Engineer: The target is a winged helix-turn-helix domain-containing protein from Snodgrassella: MTTKAAQTIQILEYMRAGNSITPIEALQLFGCMRLGARIYDLKQDGHVINTLMVKDEKSGVRYARYSLASLD

The starting binder is an antibody Fv: VH: DVQLQESGPSLVKPSQTLSLTCSVTGDSVSKGYWSWIRKFPGNRLEYMGYVNNNGRAYYNPSLKSRISITRDTSKNQYYLDLNSVTTEDTATYYCANGSLQYWGQGTLVTVSA VL: DIVLTQSPATLSVTPGNSVSLSCRASQSVKRYLHWYQQKSHESPRLLIKYIDMLASGIPSRFRGRGRGTRFRLSINSVETEDFGMYFCQQDLRAPYTFGGGTKLEIK

Predicted structure:
């Protein structure tokens, strides 16, 4: 299994446990520097993923927070 | 660690509602997915459905008109209600977390007149 | 529904020998194929997730392989505690489904 495939599974399992995930969390938890690419891979598998755009108040940086949508 | 335990009646009459409780410790039912699975005589397993972190449920289409899965986050429990049972619903019922890593011990429910 | 077909239905083995169990899916499940063990009077136990990832606490004599629609579970040097039922399971497409199982028994 490739590092990218392993990270994709880790992110999926994290979200299936009821968590949302951001790029910095993906880096800190799983060493994943490209969360957007892993989310794309999950969408290609048919997962429905909610994206919430968030703004960091101190830096003004915008980033995505992802979570799994319900199956129905 | 995460533990799940089923409770409820072991005998239900046909046409009645089968009601089971899953008590969870070591994790919160307010997060993630929480599943019910049953195993028929003859070792056939059937995924029945889940309730998720926002209280919405998914039901196997084979059961959708008869099944309800709900939760009570204050008691850290979730529930199975299966209406209008027949002898074909006789099975061992398991609760499990969403990844199906942690399972309860299972409870045999017999549907008999 | 995705049907998972396991073969053989029963596999007899002398402890110390190795075995391989088959699971075939009616359509691709990609990597969403998992293996469970169930011994008499116990709940299912997750062995392998996502084709080849060993679950926590599972001995390395268990190994999964496959892709798409064809999968195998291997047990290297079967031990006496390994006898029981083995199920494959998919969670790519709802409703999630299990295979019919393979019974591993002592020869």

Where does it sit?

Analyst: The binding outcomes and structures here are all predictions from modelled complexes, not measurements. Numbering is sequential along each chain. HC and LC mark the binder's heavy and light chains, and unmarked residues are the target's.

The LC covers a helical surface. LC Tyr32 rests against Leu12, Asp45 and the loop residue His47, and LC Tyr50 against Ile9, Leu12 and Glu13. Salt bridges join LC Lys30 to Asp45, LC Lys49 to Glu13 and LC Asp91 to Arg16. The HC touches Leu71.

Engineer: What do LC K30R and LC A94D do?

Analyst: They are predicted to improve binding, and this mutant becomes the running best. LC Arg30 keeps the Asp45 salt bridge, trading a hydrogen bond to the Gln44 backbone for packing on Asp45. LC 94 still only grazes Leu71. The pose shifts: LC Lys49 and LC Tyr50 leave Glu13, while HC Tyr33 gains Glu13 and Ala17, which may explain the benefit.

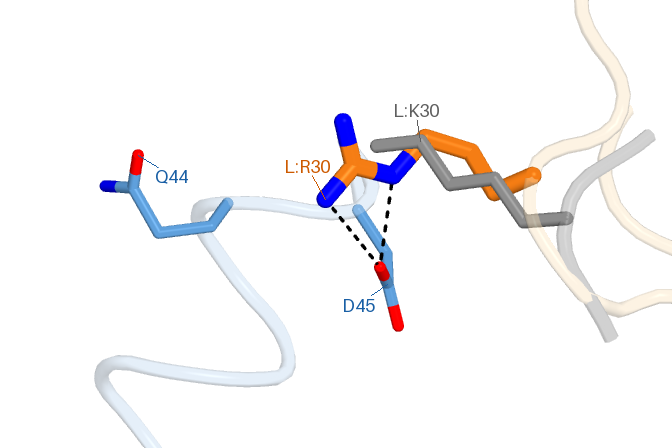
LC K30R beside Gln44 and Asp45, with the old side chain gray, the new orange and target residues blue. The close-ups each come from a single predicted structure, whose polar contacts are dashed; the text goes by what most predictions agree on, which may be fewer bonds.

Engineer: And HC N54K with LC V29I, L92R and Y96Q?

Analyst: Predicted binding is about unchanged, so the running best stays. LC Arg92 adds a hydrogen bond to the Asp45 backbone, perhaps offsetting the one LC Tyr96 made to Arg16. HC Lys54 keeps the bond to the Gly18 backbone, and LC 29 remains off the interface.

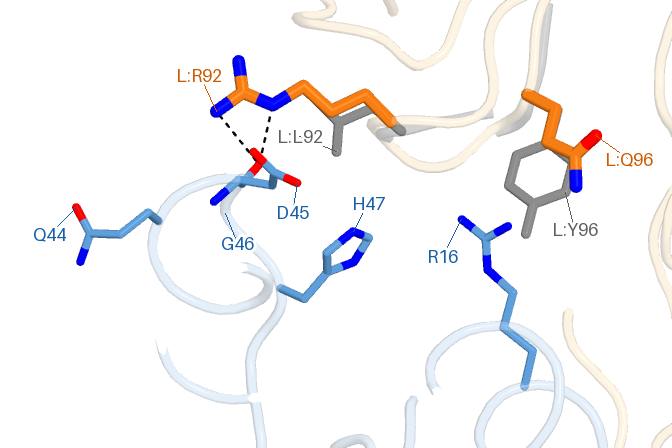
LC L92R and Y96Q with Arg16, Asp45 and His47.

Engineer: How about HC G32L and N53R?

Analyst: The predicted effect is neutral, and neither is kept. Like asparagine, HC Arg53 pairs backbones with Ala17 and hydrogen-bonds to Asn19, suggesting this loop accommodates a longer polar side chain. HC 32 only brushes Ala17 either way.

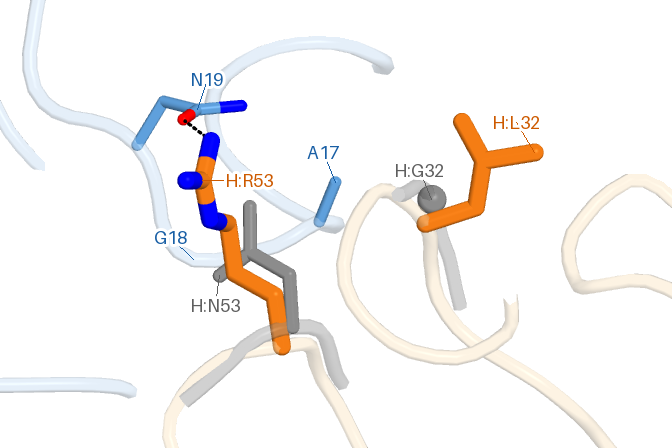
HC N53R and G32L near Ala17, Gly18 and Asn19.

Engineer: What about HC Y33D with LC Y50R?

Analyst: Predicted binding is far weaker. No reliable pose emerges, so the new contacts are unknown. HC Tyr33 lay against Glu13, Arg16 and Ala17, and LC Tyr50 against Met1 and Ile9. Charged side chains probably replace that ring packing poorly.

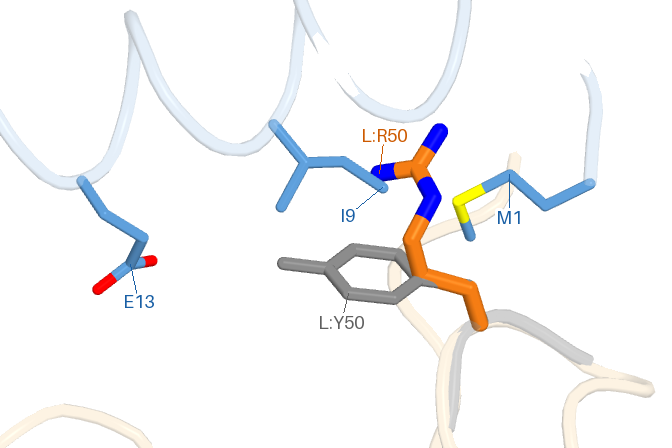
LC Y50R laid onto the earlier pose, near Met1, Ile9 and Glu13.

Engineer: And HC N52Q with N54Y?

Analyst: The modelled interface deteriorates sharply. HC 52 leaves Ala17 and Gly18 to skim residues 69 to 71 of the target, and HC Tyr54 lacks the Gly18 bond. HC Tyr33 also loses Glu13 and Ala17, so this CDR-H2 stretch may help position it.

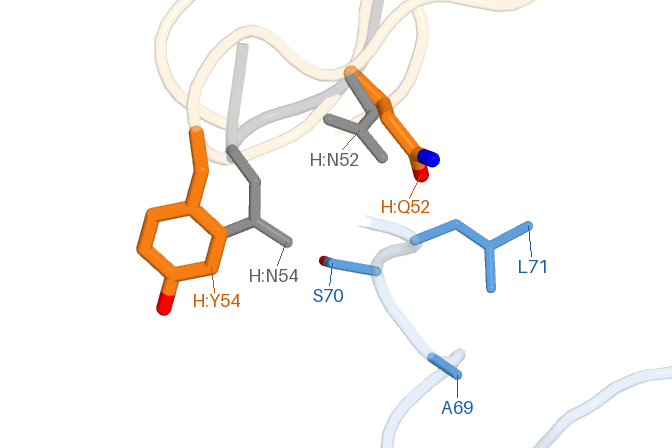
HC N52Q and N54Y near Ala69, Ser70 and Leu71, with the old binder laid onto the new pose.

Engineer: How do HC N53D and Y58L fare?

Analyst: This mutant is far inferior by the score. HC Asn53 hydrogen-bonded to Ala17 and Asn19, whereas aspartate, whose side chain lacks a donor, hardly reaches Gly18. HC Leu58 packs against Leu71, but HC Tyr33 again loses Glu13 and Ala17.

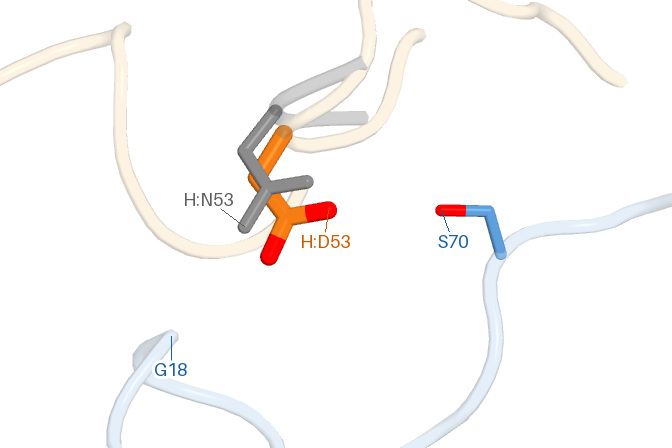
HC N53D near Gly18 and Ser70, with the old binder laid onto the new pose.

Engineer: What of HC N53T and N54Y with LC R31Y and R93N?

Analyst: Together they are predicted to impair binding greatly. HC Thr53 keeps the Ala17 bonds but loses Gly18 and Asn19. HC Tyr54 bonds to Asn19 instead of Gly18, LC Tyr31 gains a bond to Asp45, and LC 93 loses only marginal contact. The altered CDR-H2 bonds may matter, but the contacts don't explain so large a loss.

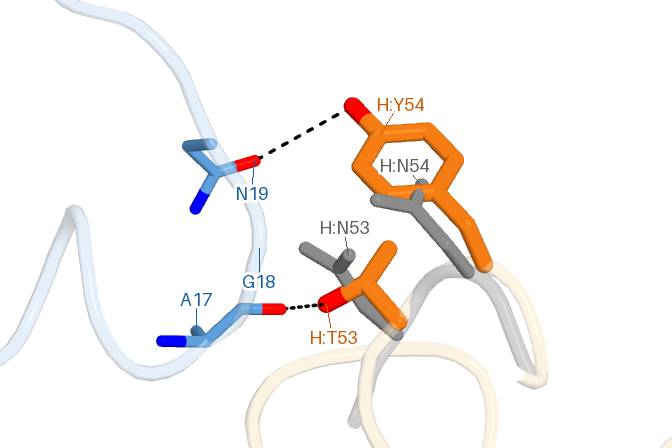
HC N53T and N54Y with Ala17, Gly18 and Asn19.

Engineer: And HC Y50E with LC R30F?

Analyst: The predicted effect is negative. LC Phe30 still lies against Asp45 but cannot form arginine's salt bridge, and HC Glu50 gives up tyrosine's packing on Leu71. Either loss could be responsible.

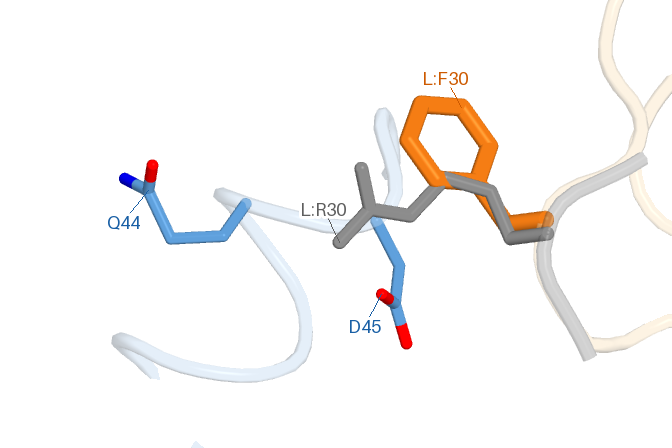
LC R30F beside Gln44 and Asp45.

Engineer: What happens with HC N52Q and LC Y96D?

Analyst: Predicted binding is much weaker, with no dependable pose. HC Asn52 sat against Ala17 and Gly18, and LC Tyr96 bonded to Arg16. An earlier mutant lost that bond without net harm, so suspicion falls on the longer glutamine or the added negative charge.

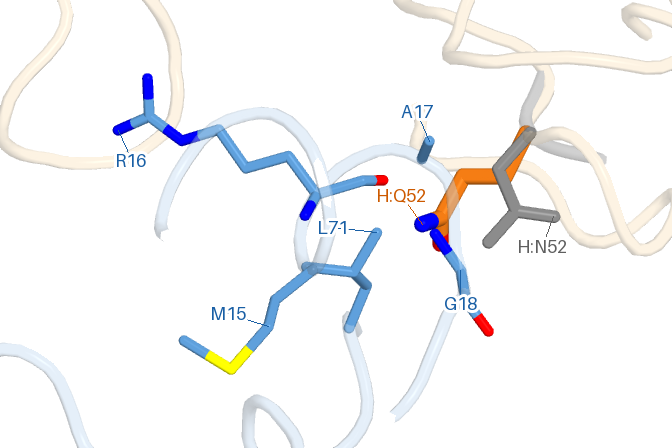
HC N52Q laid onto the earlier pose, near Arg16, Ala17 and Gly18.

Engineer: How about LC Y50W and D94R?

Analyst: The modelled interface improves, giving a new running best. LC Trp50 covers Met1 and Ile9 as tyrosine did, and its larger ring may suit that hydrophobic patch. LC 94 reverses charge but still only grazes Leu71, while HC Asn53 gains packing on Ala17. Neither change can be credited alone.

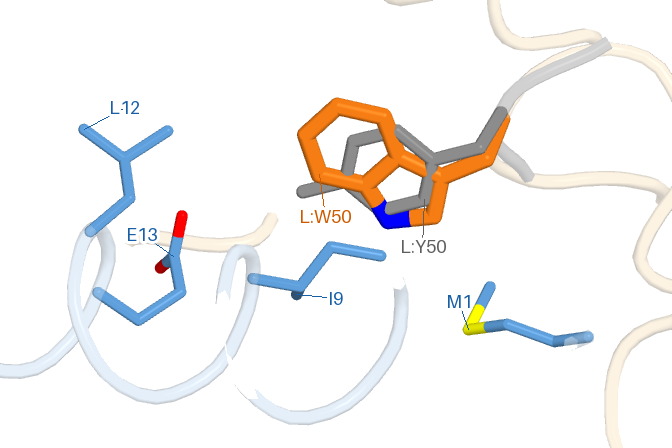
LC Y50W with Met1, Ile9, Leu12 and Glu13.

Engineer: And HC N54K with LC R30K, M53F and R94L?

Analyst: This mutant is superior by the score and becomes the running best. LC Lys30 exchanges the Asp45 salt bridge for a bond to the Gln44 backbone. LC Phe53 retains the Met1 contact, HC Lys54 retains the Gly18 bond, and LC Leu94 makes no lasting contact. LC Tyr96 regains its bond to Arg16, while HC Asn52 loosens from Ala17. These exchanges don't clearly explain the gain.

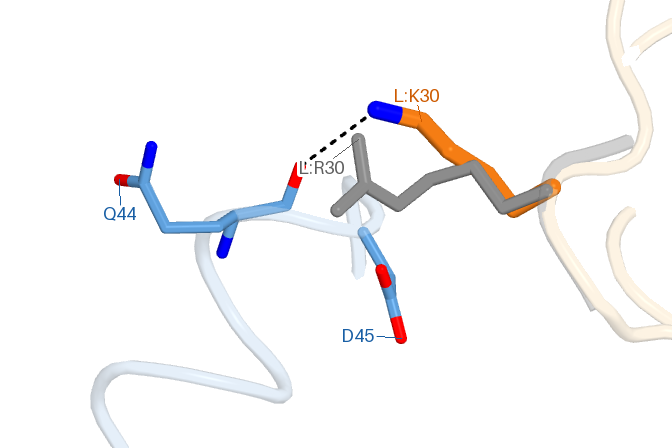
LC R30K beside Gln44 and Asp45.

Engineer: What do LC Y32R and F53Y do?

Analyst: They are predicted to impair binding severely. LC Tyr32 packed against Leu12, Asp45 and His47, hydrogen-bonding to the latter two. Arginine turns instead to Ile9 and Glu13, gaining a salt bridge but bringing positive charge near Arg16. LC Asp91 loses its Arg16 salt bridge, and LC Tyr53 leaves Met1.

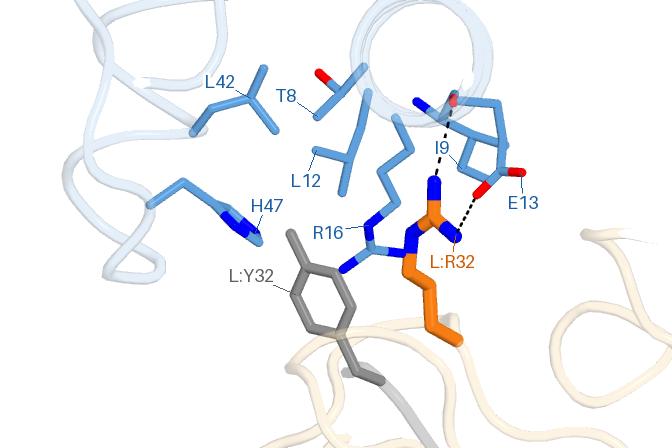
LC Y32R among Ile9, Leu12, Glu13, Arg16 and His47.

Engineer: And HC Y33I with S99K?

Analyst: The predicted effect is strongly negative. HC Lys99 forms a salt bridge with Glu13, which serine scarcely reached. HC Ile33, however, keeps only Arg16, losing Ala17 and Glu13. The new charge pair apparently cannot replace tyrosine's ring and hydroxyl.

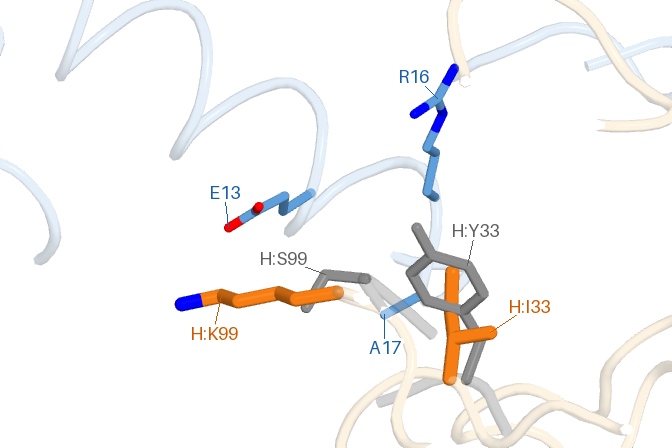
HC Y33I and S99K with Glu13, Arg16 and Ala17.

Engineer: What about HC Y50L and N53E with LC R93M and Y96F?

Analyst: The mutant is far inferior by the score and has no trustworthy pose. HC Tyr50 and LC Arg93 had little or no contact. Likelier causes are replacing HC Asn53, which held Ala17 through Asn19, and removing the LC Tyr96 hydroxyl near Arg16.

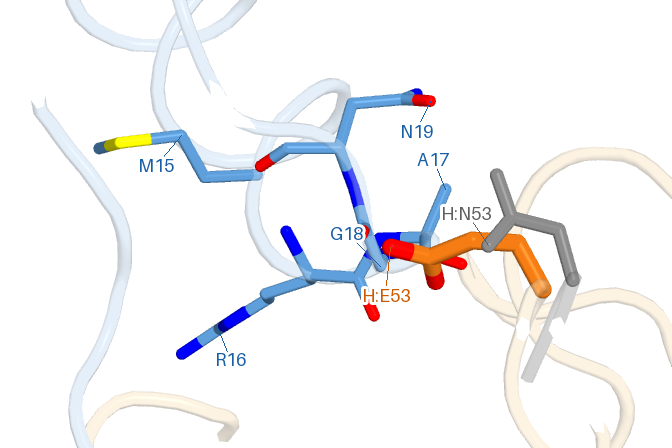
HC N53E laid onto the earlier pose, near Ala17, Gly18 and Asn19.

Engineer: How do LC Y32N and R93D fare?

Analyst: Predicted binding is far weaker, and the pose is uncertain. Asparagine is probably too small to span Leu12, Asp45 and His47 as LC Tyr32 did. LC Arg93 had no stable contact, though reversing its charge could contribute.

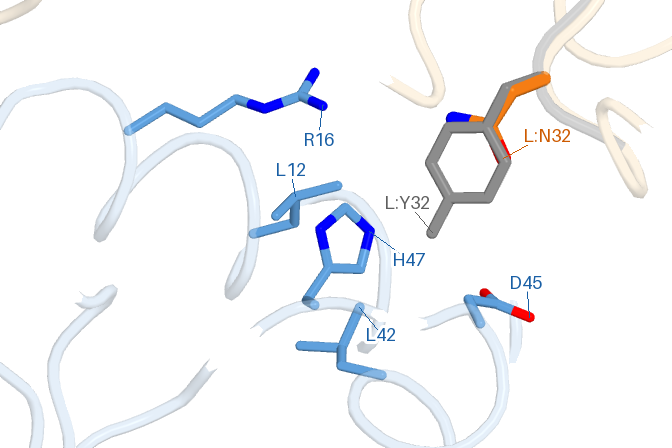
LC Y32N laid onto the earlier pose, near Leu12, Asp45 and His47.

Engineer: And HC N52T with LC W50Y, L94T and Y96T?

Analyst: The modelled interface deteriorates greatly. In a shifted pose, LC Tyr50 leaves Met1 and bonds to Glu13 and Arg16, HC Thr52 moves to Leu71, and LC Thr96 lacks the Arg16 bond. LC 94 stays out of contact. HC Tyr33 trades Glu13 and Ala17 for Leu71, suggesting a slide back toward the starting arrangement.

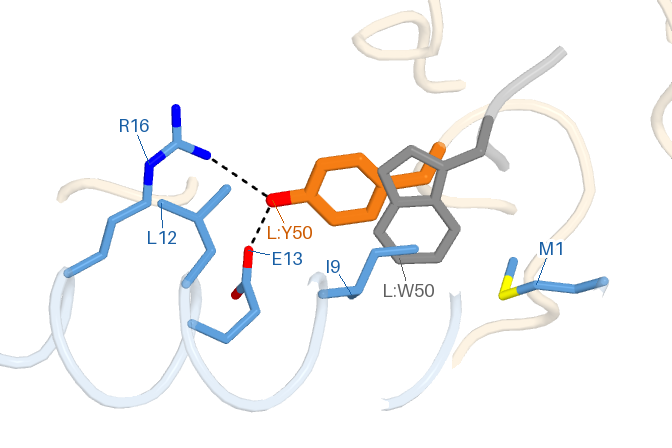
LC W50Y with Met1, Ile9, Leu12, Glu13 and Arg16.

Engineer: What of HC Y33N and S99G with LC D91G and L92G?

Analyst: The predicted effect is large and negative, with no credible pose. The changes remove the HC Tyr33 ring, the LC Asp91 salt bridge to Arg16 and LC Leu92's packing on Asp45. The glycines may also loosen the binder's loops.

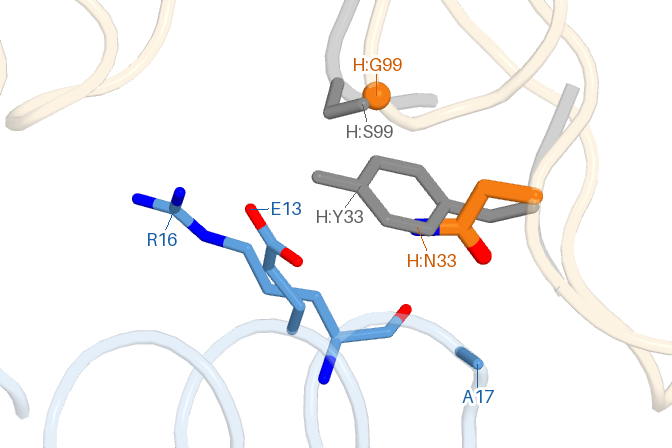
HC Y33N and S99G near Glu13, Arg16 and Ala17.

Engineer: Which design is best overall?

Analyst: The one carrying HC N54K and LC Y50W, M53F and A94L, with LC 30 back to lysine. Its modelled interface is confident, and its predicted binding is far stronger than at the start: VH: DVQLQESGPSLVKPSQTLSLTCSVTGDSVSKGYWSWIRKFPGNRLEYMGYVNNKGRAYYNPSLKSRISITRDTSKNQYYLDLNSVTTEDTATYYCANGSLQYWGQGTLVTVSA VL: DIVLTQSPATLSVTPGNSVSLSCRASQSVKRYLHWYQQKSHESPRLLIKWIDFLASGIPSRFRGRGRGTRFRLSINSVETEDFGMYFCQQDLRLPYTFGGGTKLEIK

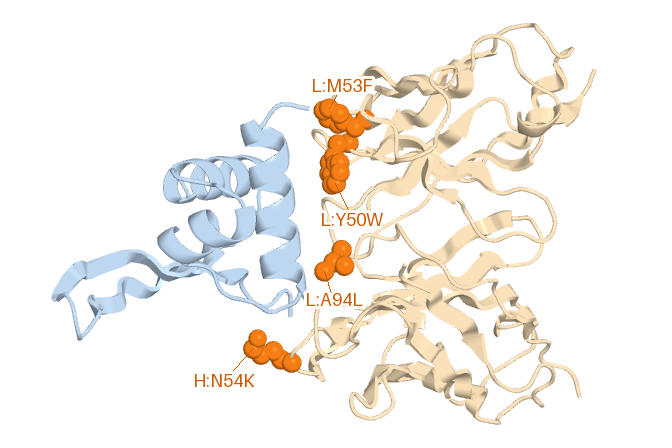
The final complex, with the target pale blue, the binder pale orange and side chains that differ from the start as orange spheres.

Engineer: So what does this target want from a binder?

Analyst: The predictions favor tyrosines that both pack and hydrogen-bond: HC Tyr33 at Glu13, Arg16 and Ala17, and LC Tyr32 at Leu12, Asp45 and His47. They also favor LC Asp91 opposite Arg16, and hydrophobic rings at LC 50 and 53 over the Met1 and Ile9 patch. Along Ala17 to Asn19, they favor asparagine at HC 52, asparagine or arginine at HC 53, and asparagine or lysine at HC 54. Lysine or arginine suits LC 30, near Gln44 and Asp45.

They disfavor replacing either central tyrosine, an acid at HC 53, tyrosine at HC 54, and changes that draw the HC from Ala17 toward Leu71. Every mutant combines changes, so these single-position preferences remain inferences.